Changes to an antibody Fv against a DUF5678 domain-containing protein

The starting design is an antibody Fv, modelled against the helices and strands of a DUF5678 domain-containing protein from an uncultured Desulfobacterium species. All structures and binding effects described here are predicted by computation, and none has been measured in an experiment.

Target sequence, possibly a single domain of the protein: MAEQATEVQKARERLLENRKWVDANIEDIQKQYKDKWLLVHDKKIIESGAMPAEVKAKIEKKFVDETLLIYVPNIIAKPM

Starting design: VH: QVQLVQSGAEVKKPGASVKLSCKASGFTFNIYTMSWVRQAPGQGLEWMGEIFPKFGVPNYAQKFQGRVTITADTSTSTAYMELSSLRSEDTAVYYCARPMRTGKVIYIPQGFGPFDSWGQGTLVTVSS VL: DIQMTQSPSSLSASVGDKVTITCHASQGIDKDLAWYQQKPGKAPKPLIYAASKLQSGVPSRFSGGGSGADYTLTISSLQPEDFATYYCQQYLFAPLTFGQGTKVEIK

In silico complex, binder last:
């Protein structure tokens, strides 16, 4: 396996870990961050804001492939 | 009773542009992404891109980057897709589709869940 | 991009037969997989999401399974209304991608 492919795989794994962390903490996130855009990296919320462009601009270049961008709607969705 | 109602069939010449509409009802339009998916005659399904209407944020498949523009008008609950520089291989049925809301947050740029609602499709024919 | 490959491309079966369609992803997709049924002239109809969960109103003869990169759709007892083309789709990463389709013909 090429070393470059290994680094992409590791970044993808960290991205999915952040997604799982969000899912595990969803109740607290929804309570605190209604109608906000969030950056999630290293299993924590590192930025929040009202507009996606402002929040996305704060992603550090070296972490772009593992930083999760999410939006928390006001309206509570039914879980699937 | 989610409904997605699309504009009528179009016949275009190569080099022209087409703009299709998709009017939504039965759900809170501005907090669901809306995707466009096409199907050439006798062929499979091809995702073109999506928009998040509340913020006007599109995301395009690389194949269509530069030729496709996806927009939304939240006041009319209508999504649009415009495809420019049409070629004969752009002849297809174009669908709008709404993702299933699978959770309490919306993940970007990762994929949105499967499509639980589809428009009826709009045939675009590109011929000289 | 994640490539999705279905097998077989087409099949013929009799009413009452068990039909199995497979879908292979070019990488693991963590069960973010859907199945659709499409009849001529119609939009795709959602059948299954999350690899194995039935969409509302879908008959229980449809089932899905699999994990990692390999998934299946099973029709336990084929009915006349089940002739159609079936598509798998991954929704883990954009661009969202579909399998090439499996046409099921009823004898």
């Amino acid at each position: 396996m090429a070393e470059q492919a290994t680094e992409v795989q590791k970044a993808r794994e960290r991205l999915l870990e952040n997604r799982k962390w969000v899912d595990a903490n969803i109740e607290d996130i929804q309570k605190q961050y209604k109608d906000k855009w969030l950056l999630v990296h290293d299993k924590k919320i590192i930025e929040s804001g009202a507009m996606p462009a402002e929040v996305k601009a704060k992603i550090e270049k070296k972490f772009v492939d593992e930083t999760l961008l999410i939006y928390v709607p006001n309206i509570i969705a039914k879980p699937m | 009773q989610v409904q997605l109602v699309q504009s009528g069939a179009e016949v275009k010449k190569p080099g022209a542009s087409v703009k299709l509409s998709c009017k939504a009802s039965g759900f809170t339009f501005n907090i669901y992404t809306m995707s466009w998916v096409r199907q050439a005659p006798g062929q499979g399904l091809e995702w073109m891109g999506e928009i998040f209407p509340k913020f006007g944020v599109p995301n395009y498949a690389q194949k269509f980057q530069g030729r496709v523009t996806i927009t939304a008008d939240t006041s009319t609950s209508t999504a649009y897709m415009e495809l420019s520089s049409l070629r004969s291989e752009d002849t297809a049925v174009y669908y709008c589709a709404r993702p299933m809301r699978t959770g309490k947050v919306i993940y970007i740029p990762q994929g949105f869940g499967p499509f639980d609602s589809w428009g009826q499709g709009t045939l675009v024919t590109v011929s000289s | 991009d994640i490539q999705m490959t279905q097998s077989p491309s087409s099949l013929s079966a009799s009413v009452g037969d068990k039909v199995t369609i497979t879908c292979h992803a070019s990488q693991g997709i963590d069960k973010d997989l859907a199945w659709y049924q499409q009849k001529p002239g119609k939009a795709p109809k959602p059948l299954i999401y999350a690899a194995s969960k039935l969409q509302s109103g879908v008959p229980s003869r449809f089932s899905g399974g699999g994990s990692g990169a390999d998934y299946t759709l099973t029709i336990s007892s084929l009915q006349p209304e089940d002739f159609a083309t079936y598509y798998c789709q991954q929704y883990l990463f954009a661009p969202l991608t579909f399998g090439q389709g499996t046409k099921v013909e009823i004898k």

Numbering is sequential along each chain and follows no antibody scheme. Binder residues are marked heavy or light, and all others belong to the target.

In CDR-H2, heavy Phe52 and heavy Phe55 lie against target Trp37 and Tyr71. Heavy Phe55 also reaches Met51 and shares Pro52 with heavy Val57, while heavy Lys54 forms a salt bridge with Asp35 and a hydrogen bond to Tyr71. CDR-H3 runs along a target strand, with the backbone of heavy Ile106 paired to Tyr71 and that of heavy Ile108 to Leu69. Heavy Lys104, heavy Val105 and heavy Tyr107 meet the helical stretch from Arg19 to Gln30. The light chain covers target Arg12, Leu15, Leu16 and Arg19. Each mutant is compared with the parent, meaning the best design so far.

The first mutant is heavy Lys104His, in CDR-H3, and predicted affinity is about the same. Lysine rests against target Ile26 and Gln30, with a salt bridge to Glu27 and a backbone hydrogen bond to Gln30. Histidine gives up these polar bonds but stays against Ile26 and Gln30 and adds Ile76, which may offset the loss. The parent keeps lysine.

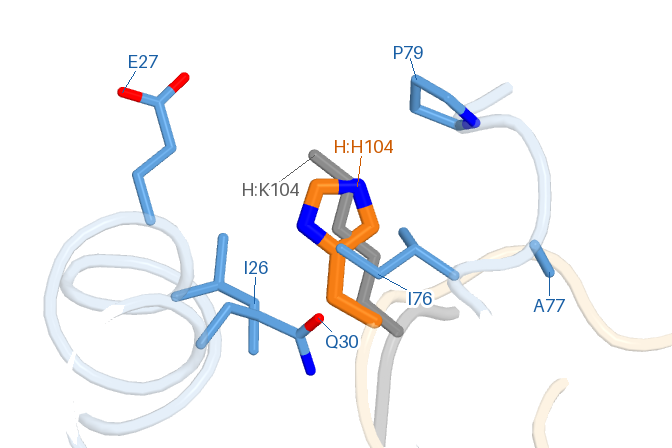
Heavy Lys104His, with the old side chain in gray, the new one in orange and target residues, including Ile26, Glu27, Gln30 and Ile76, in blue. Only one of the repeated predictions is pictured each time, with dashes for its possible hydrogen bonds; some don't hold up in repeat predictions, and the text doesn't count them.

With light Leu92Ala, in CDR-L3, the modelled interaction gets much stronger. Leucine leans on target Leu16, whereas alanine hydrogen-bonds through its backbone to Arg19. CDR-H3 gains as well: heavy Ile106 meets Pro73, heavy Pro109 meets Trp37, and heavy Gln110 bonds to the backbone of Thr67. Removing bulk probably lets the Fv settle differently against the helix, with effects well beyond the changed residue. This mutant becomes the parent.

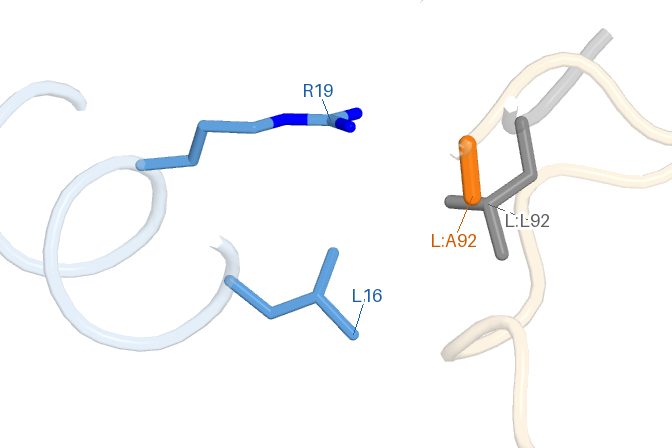
Light Leu92Ala beside target Leu16 and Arg19.

Heavy Phe52Tyr adds a hydroxyl in CDR-H2, and the modelled interface deteriorates. Either ring sits against target Trp37 and Tyr71, so the local contacts do not explain the result. The differences are in CDR-H3, where heavy Tyr107 trades Trp37 and a backbone bond with Tyr71 for Arg19 and Asp23, heavy Pro109 leaves Trp37, and heavy Val105 gains Val72. Phenylalanine stays.

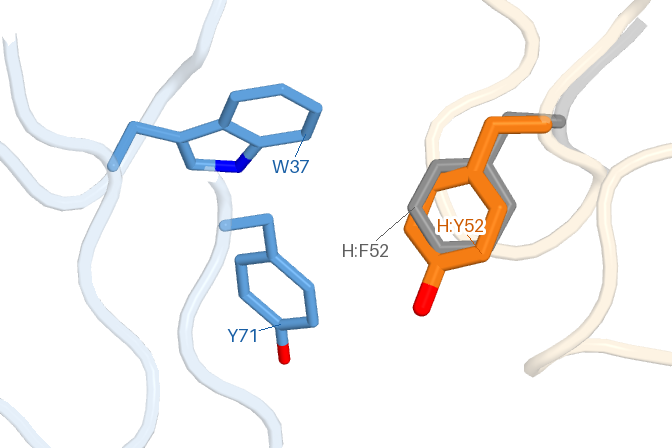
Heavy Phe52Tyr with target Trp37 and Tyr71.

For light Asp32Leu, in CDR-L1, predicted affinity is higher. Aspartate forms a salt bridge with target Arg19, and leucine replaces it with close packing against the same residue. Light Ile2 also comes against Arg12, and light Asp30 against Leu16. Arginine offers a hydrocarbon stem as well as a charge, and covering it may be worth more here than an ion pair that has to shed water to form. The change joins light Leu92Ala in the parent.

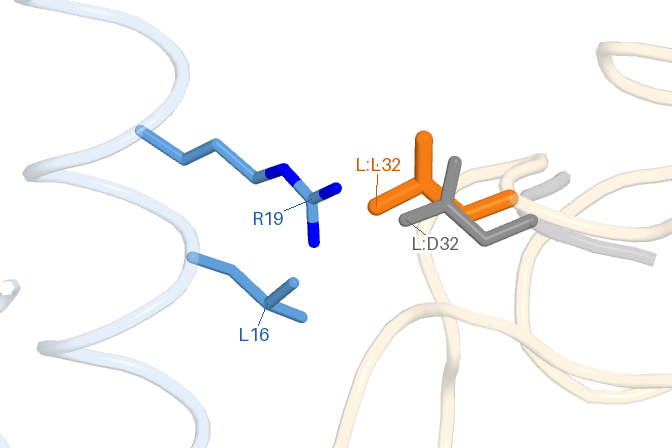
Light Asp32Leu near target Leu16 and Arg19.

Heavy Gly103Arg, in CDR-H3, leaves the modelled interaction essentially unchanged. Glycine only grazes target Ile76. Arginine lies against Asp23 and forms a salt bridge with it, and heavy Ile31 picks up Ala77. The cost of ordering a long, flexible side chain may cancel these gains, and the change is not kept.

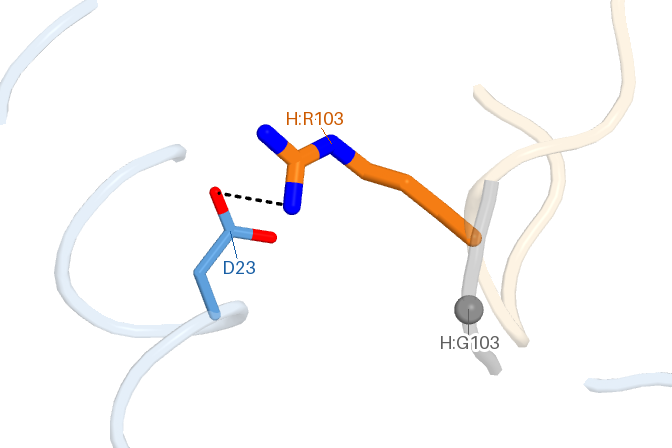
Heavy Gly103Arg with target Asp23.

Further along CDR-H3, heavy Gly111Pro lowers predicted affinity. The glycine backbone hydrogen-bonds to target Arg19, while proline has no lasting contact with the target. Its ring restricts the backbone and may rule out the loop shape that this bond needs. The parent retains glycine.

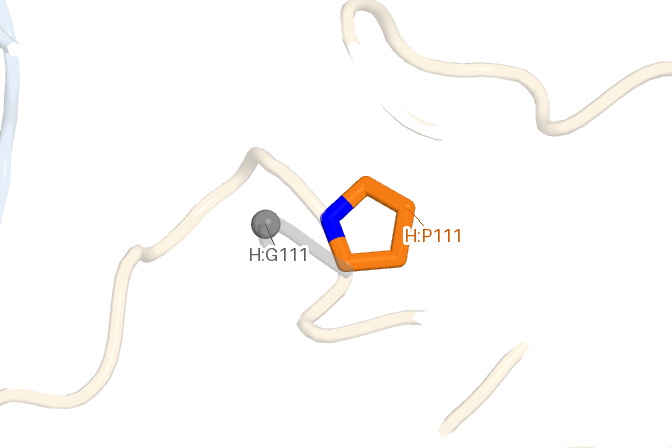
Heavy Gly111Pro, with the old binder overlaid on the new pose and no target residue near enough to draw.

With heavy Val105Lys, also in CDR-H3, the modelled interface improves. In the parent, valine makes only glancing contact with target Gln30, Tyr71, Val72 and Pro73. Lysine lies along Ile26 and Glu27, where its long stem and positive tip plausibly suit a hydrophobic residue next to an acidic one, although no salt bridge appears. Heavy Lys104 lets go of Ile26, but heavy Ile106 gains a backbone hydrogen bond to Gln30, and heavy Tyr107 reaches Ile26 and bonds to Arg19. This change is carried forward with the two light-chain changes.

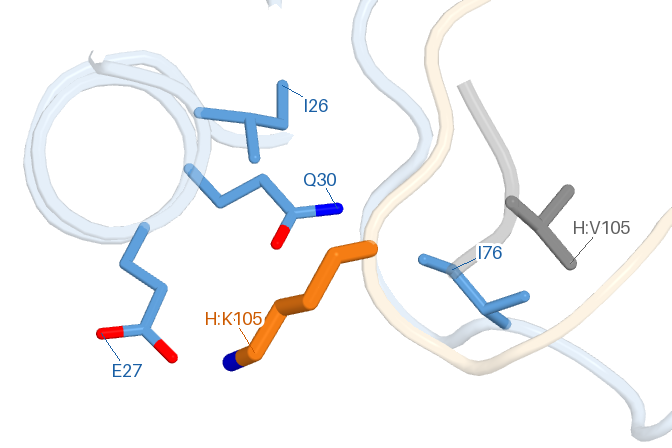
Heavy Val105Lys with target Ile26, Glu27, Gln30 and Ile76, the old binder overlaid on the new pose.

Heavy Ile108Tyr puts an aromatic ring in the middle of CDR-H3, and the modelled interaction gets weaker. Isoleucine rests on target Tyr71 and pairs with it backbone to backbone. Tyrosine instead contacts Arg19, Val22, Leu68 and Ile70 and hydrogen-bonds to Asp23, taking much of the site that heavy Tyr107 fills in the parent. Light Gln27 gains a bond to the backbone of Gln9, but the loop loses its backbone bonds to Gln30, and heavy Lys105 leaves Glu27. The loop appears to slip along the strand, and the mutant is set aside.

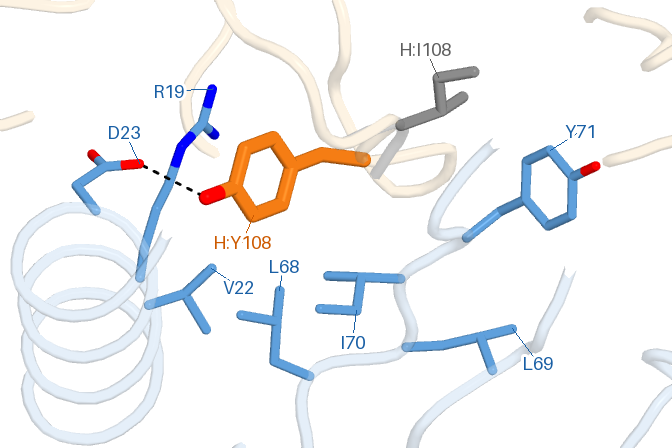
Heavy Ile108Tyr among target Arg19, Val22, Asp23 and Leu68 through Tyr71.

At the neighbouring position, heavy Tyr107Leu gives lower predicted affinity. Tyrosine fits against target Val22, Asp23, Ile26 and Ile70 and hydrogen-bonds to Arg19 and Asp23. Leucine holds none of these and takes over the backbone pairing with Tyr71 from heavy Ile108, again suggesting a slipped loop. Heavy Lys105 loses Glu27 and heavy Ile106 loses Gln30. New contacts from heavy Pro109 to Trp37 and light Gln27 to Gln9 apparently do not compensate, and tyrosine stays.

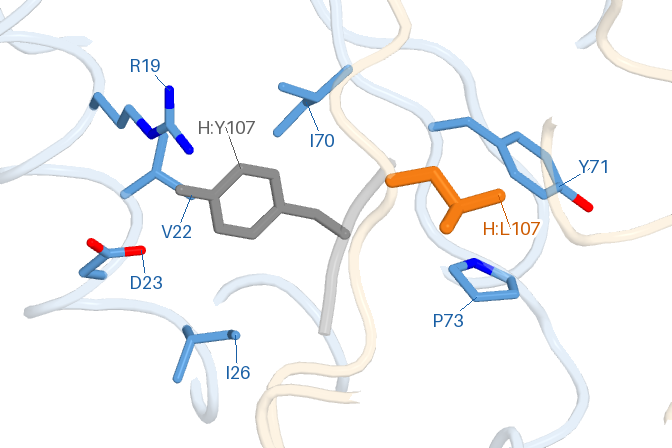
Heavy Tyr107Leu with target residues including Arg19, Val22, Asp23, Ile26, Ile70 and Tyr71.

Heavy Gln110Asp brings a negative charge into CDR-H3, and the modelled interface deteriorates. Glutamine lies against target Leu69, whereas aspartate finds no stable partner, perhaps being too short and too polar for that hydrophobic surface. Heavy Lys104 gains a salt bridge to Asp23, and heavy Ile31 and heavy Tyr32 meet Ala77. However, the loop's backbone bonds to Gln30 disappear, as does the contact of heavy Lys105 with Glu27. The change is dropped.

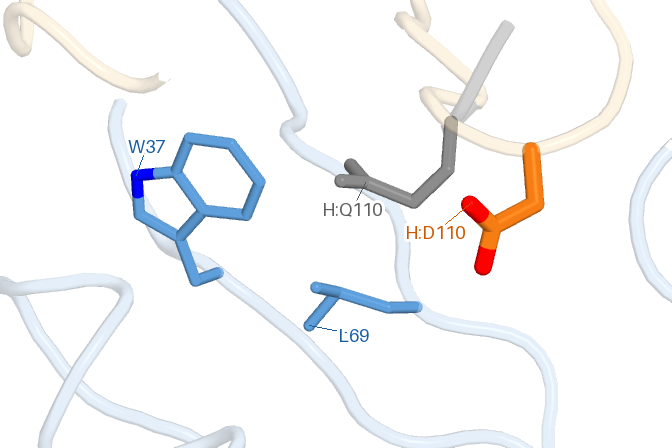
Heavy Gln110Asp with target Trp37 and Leu69.

At the base of CDR-H3, heavy Arg98Met makes no clear difference to predicted affinity. Neither residue engages the target consistently, which fits the outcome. Elsewhere heavy Ile31 gains Pro73 and light Asp30 gains Lys20, without evident benefit. The parent is unchanged.

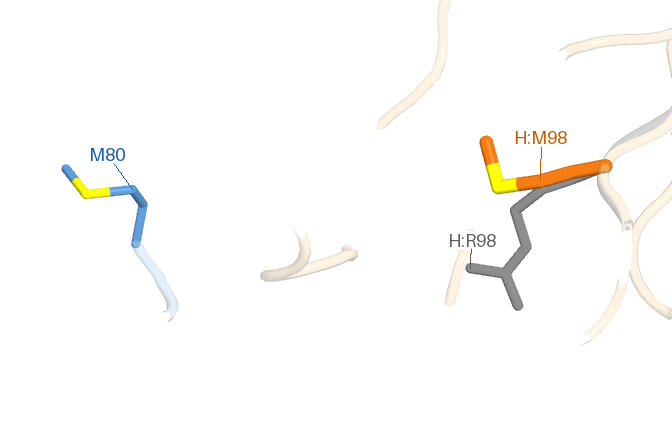
Heavy Arg98Met with target Met80.

With heavy Lys104Tyr, the modelled interaction gets weaker. In the current parent this CDR-H3 lysine holds target Gln30 through its backbone. Tyrosine settles against Ile26 and Ile76, while heavy Lys105 loses Glu27, heavy Ile106 loses its bond to Gln30, and heavy Tyr107 loses its bond to Arg19. Histidine also reaches Ile26 and Ile76 in the starting design at no clear cost, so the penalty may come from the larger ring disturbing the loop as it now sits. Lysine is retained.

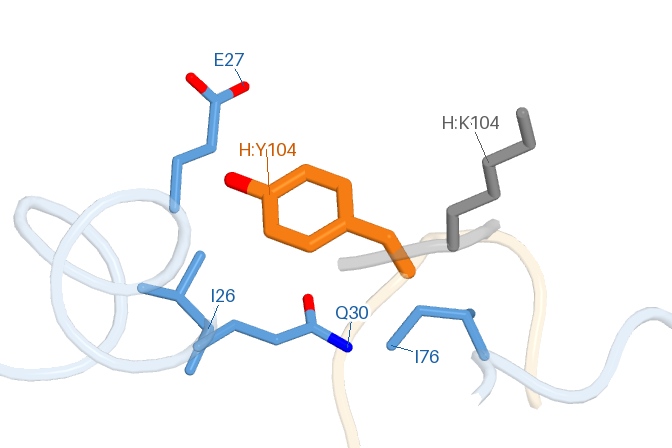
Heavy Lys104Tyr beside target Ile26, Glu27, Gln30 and Ile76.

Heavy Tyr107His places a smaller ring in CDR-H3, and predicted affinity is lower. Where tyrosine spans helix and strand and bonds to target Arg19 and Asp23, histidine merely brushes Ile70 and Tyr71. Heavy Lys105 also comes away from Ile26 and Glu27, and heavy Ile106 loses its bond to Gln30. A polar aromatic ring seems insufficient without the reach to fill the site. The parent stands.

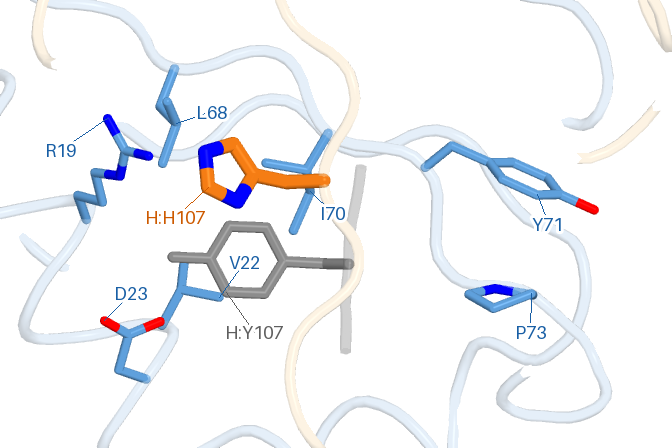
Heavy Tyr107His with target residues including Arg19, Val22, Asp23, Ile70 and Tyr71.

For heavy Arg101Ile, early in CDR-H3, the modelled interface is about as good as the parent's. Arginine skims target Pro73, Ala77 and Pro79, and isoleucine skims only Ala77. Such marginal contact probably leaves little to gain or lose, and the change is not carried forward.

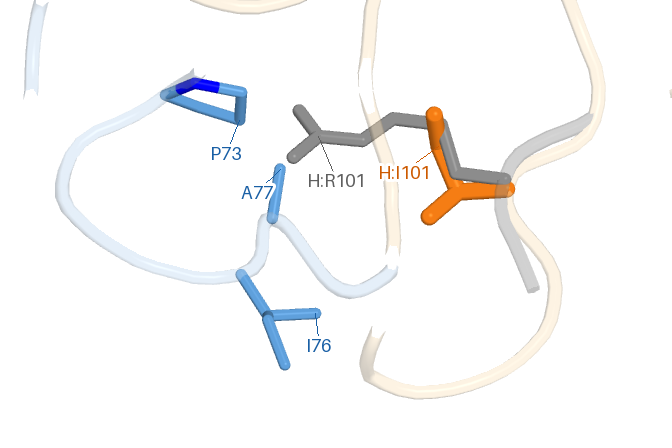
Heavy Arg101Ile near target Pro73, Ile76 and Ala77.

Heavy Ile108Leu moves a side-chain branch in CDR-H3, and the modelled interaction weakens. Isoleucine's packing and backbone pairing with target Tyr71 give way to leucine contacts with Arg19, Leu68 and Ile70. Heavy Lys105 loses Glu27, heavy Ile106 loses Gln30 and heavy Tyr107 loses Ile26, though light Gln27 bonds to the backbone of Gln9. Leucine and tyrosine thus stray in the same direction. Both lack isoleucine's branch at the beta carbon, which favors an extended backbone and may keep the loop aligned with the strand. Isoleucine stays.

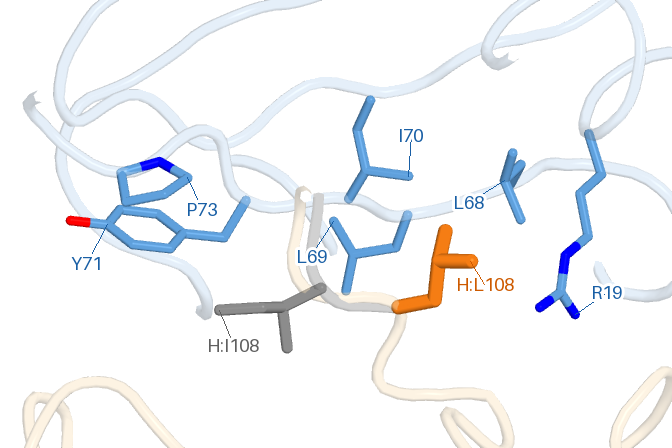
Heavy Ile108Leu among target Arg19, Leu68 through Tyr71, and Pro73.

With heavy Tyr107Gln, predicted affinity is much lower. Tyrosine's contacts with the target helix, including its bonds to Arg19 and Asp23, vanish, leaving glutamine in faint contact with Ile70. CDR-H3 also loses its backbone bonds to Gln30 and the contact of heavy Lys105 with Glu27, while light Gln27 again picks up the backbone of Gln9. Hydrogen-bonding groups seem to be of little use here without a broad, rigid ring to place them. The mutant is discarded.

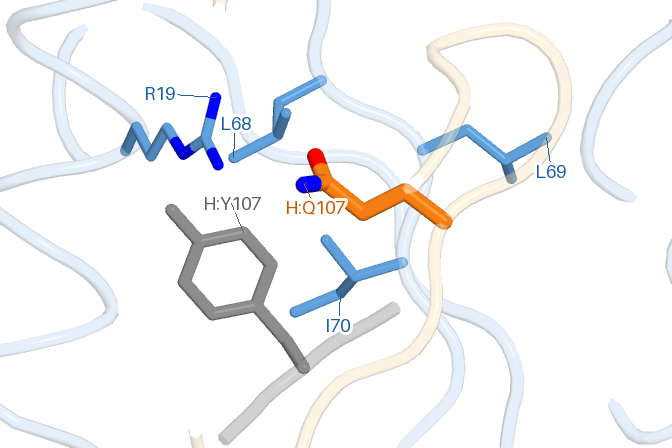
Heavy Tyr107Gln with target Arg19, Leu68, Leu69 and Ile70, the old binder overlaid on the new pose.

Heavy Tyr107Trp enlarges the ring at the same position, and predicted affinity holds about level. Like tyrosine, tryptophan lies against target Val22, Asp23, Ile26 and Ile70 and hydrogen-bonds to Asp23. It adds Leu68 and rests against Arg19 without bonding to it, and light Ala92 loses its own bond to Arg19. A large aromatic side chain with a hydrogen-bond donor appears to be what the two have in common. The parent keeps tyrosine.

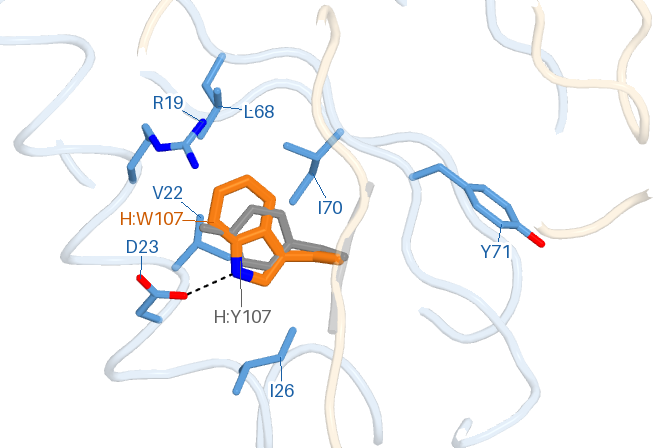
Heavy Tyr107Trp among target Arg19, Val22, Asp23, Ile26, Leu68, Ile70 and Tyr71.

The best design overall is light Leu92Ala/light Asp32Leu/heavy Val105Lys. Its predicted affinity is much higher than that of the starting design, and its interface is modelled with confidence.

Final design: VH: QVQLVQSGAEVKKPGASVKLSCKASGFTFNIYTMSWVRQAPGQGLEWMGEIFPKFGVPNYAQKFQGRVTITADTSTSTAYMELSSLRSEDTAVYYCARPMRTGKKIYIPQGFGPFDSWGQGTLVTVSS VL: DIQMTQSPSSLSASVGDKVTITCHASQGIDKLLAWYQQKPGKAPKPLIYAASKLQSGVPSRFSGGGSGADYTLTISSLQPEDFATYYCQQYAFAPLTFGQGTKVEIK

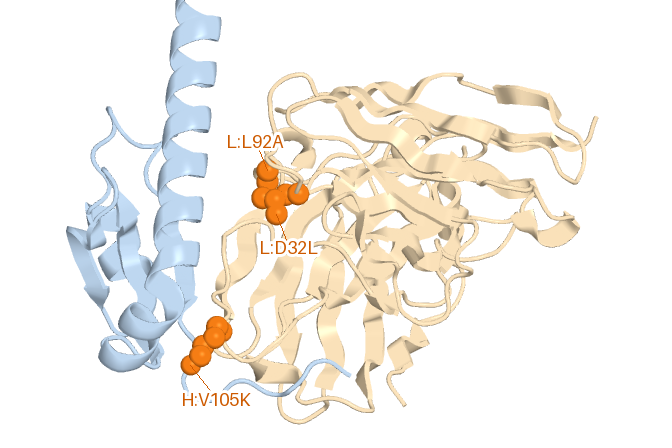
The whole final complex, with the target in pale blue, the binder in pale orange and the side chains that differ from the start as orange spheres.

Against this target, the predictions favor a CDR-H3 that pairs with the strand at Tyr71 while filling the space between Ile70 and the helical residues Arg19, Val22, Asp23 and Ile26. That calls for a large aromatic hydrogen-bond donor at heavy position 107, either tyrosine or tryptophan, followed by beta-branched isoleucine at heavy position 108. Around them, the models prefer heavy Lys105 along Ile26 and Glu27, heavy Gln110 against Leu69 and a flexible heavy Gly111, with the loop's backbone bonds to Gln30 intact. In CDR-H2, heavy Phe52 and heavy Phe55 cover Trp37 and Tyr71 and heavy Lys54 pairs with Asp35, although only the first of these is varied here.

On the light chain, the predictions favor a small residue at position 92 and a hydrophobic one at position 32, both meeting target Arg19, while light Gln27 and light Phe93 continue the interface along the helix toward Arg12.

The models disfavor smaller side chains at heavy position 107, leucine or tyrosine at heavy 108, tyrosine at heavy 52 or 104, aspartate at heavy 110 and proline at heavy 111. The changes tried at heavy 98, 101 and 103 make little difference. A salt bridge alone is a poor guide to predicted affinity on this surface, and new contacts tend not to pay when they pull CDR-H3 away from target Glu27 and Gln30.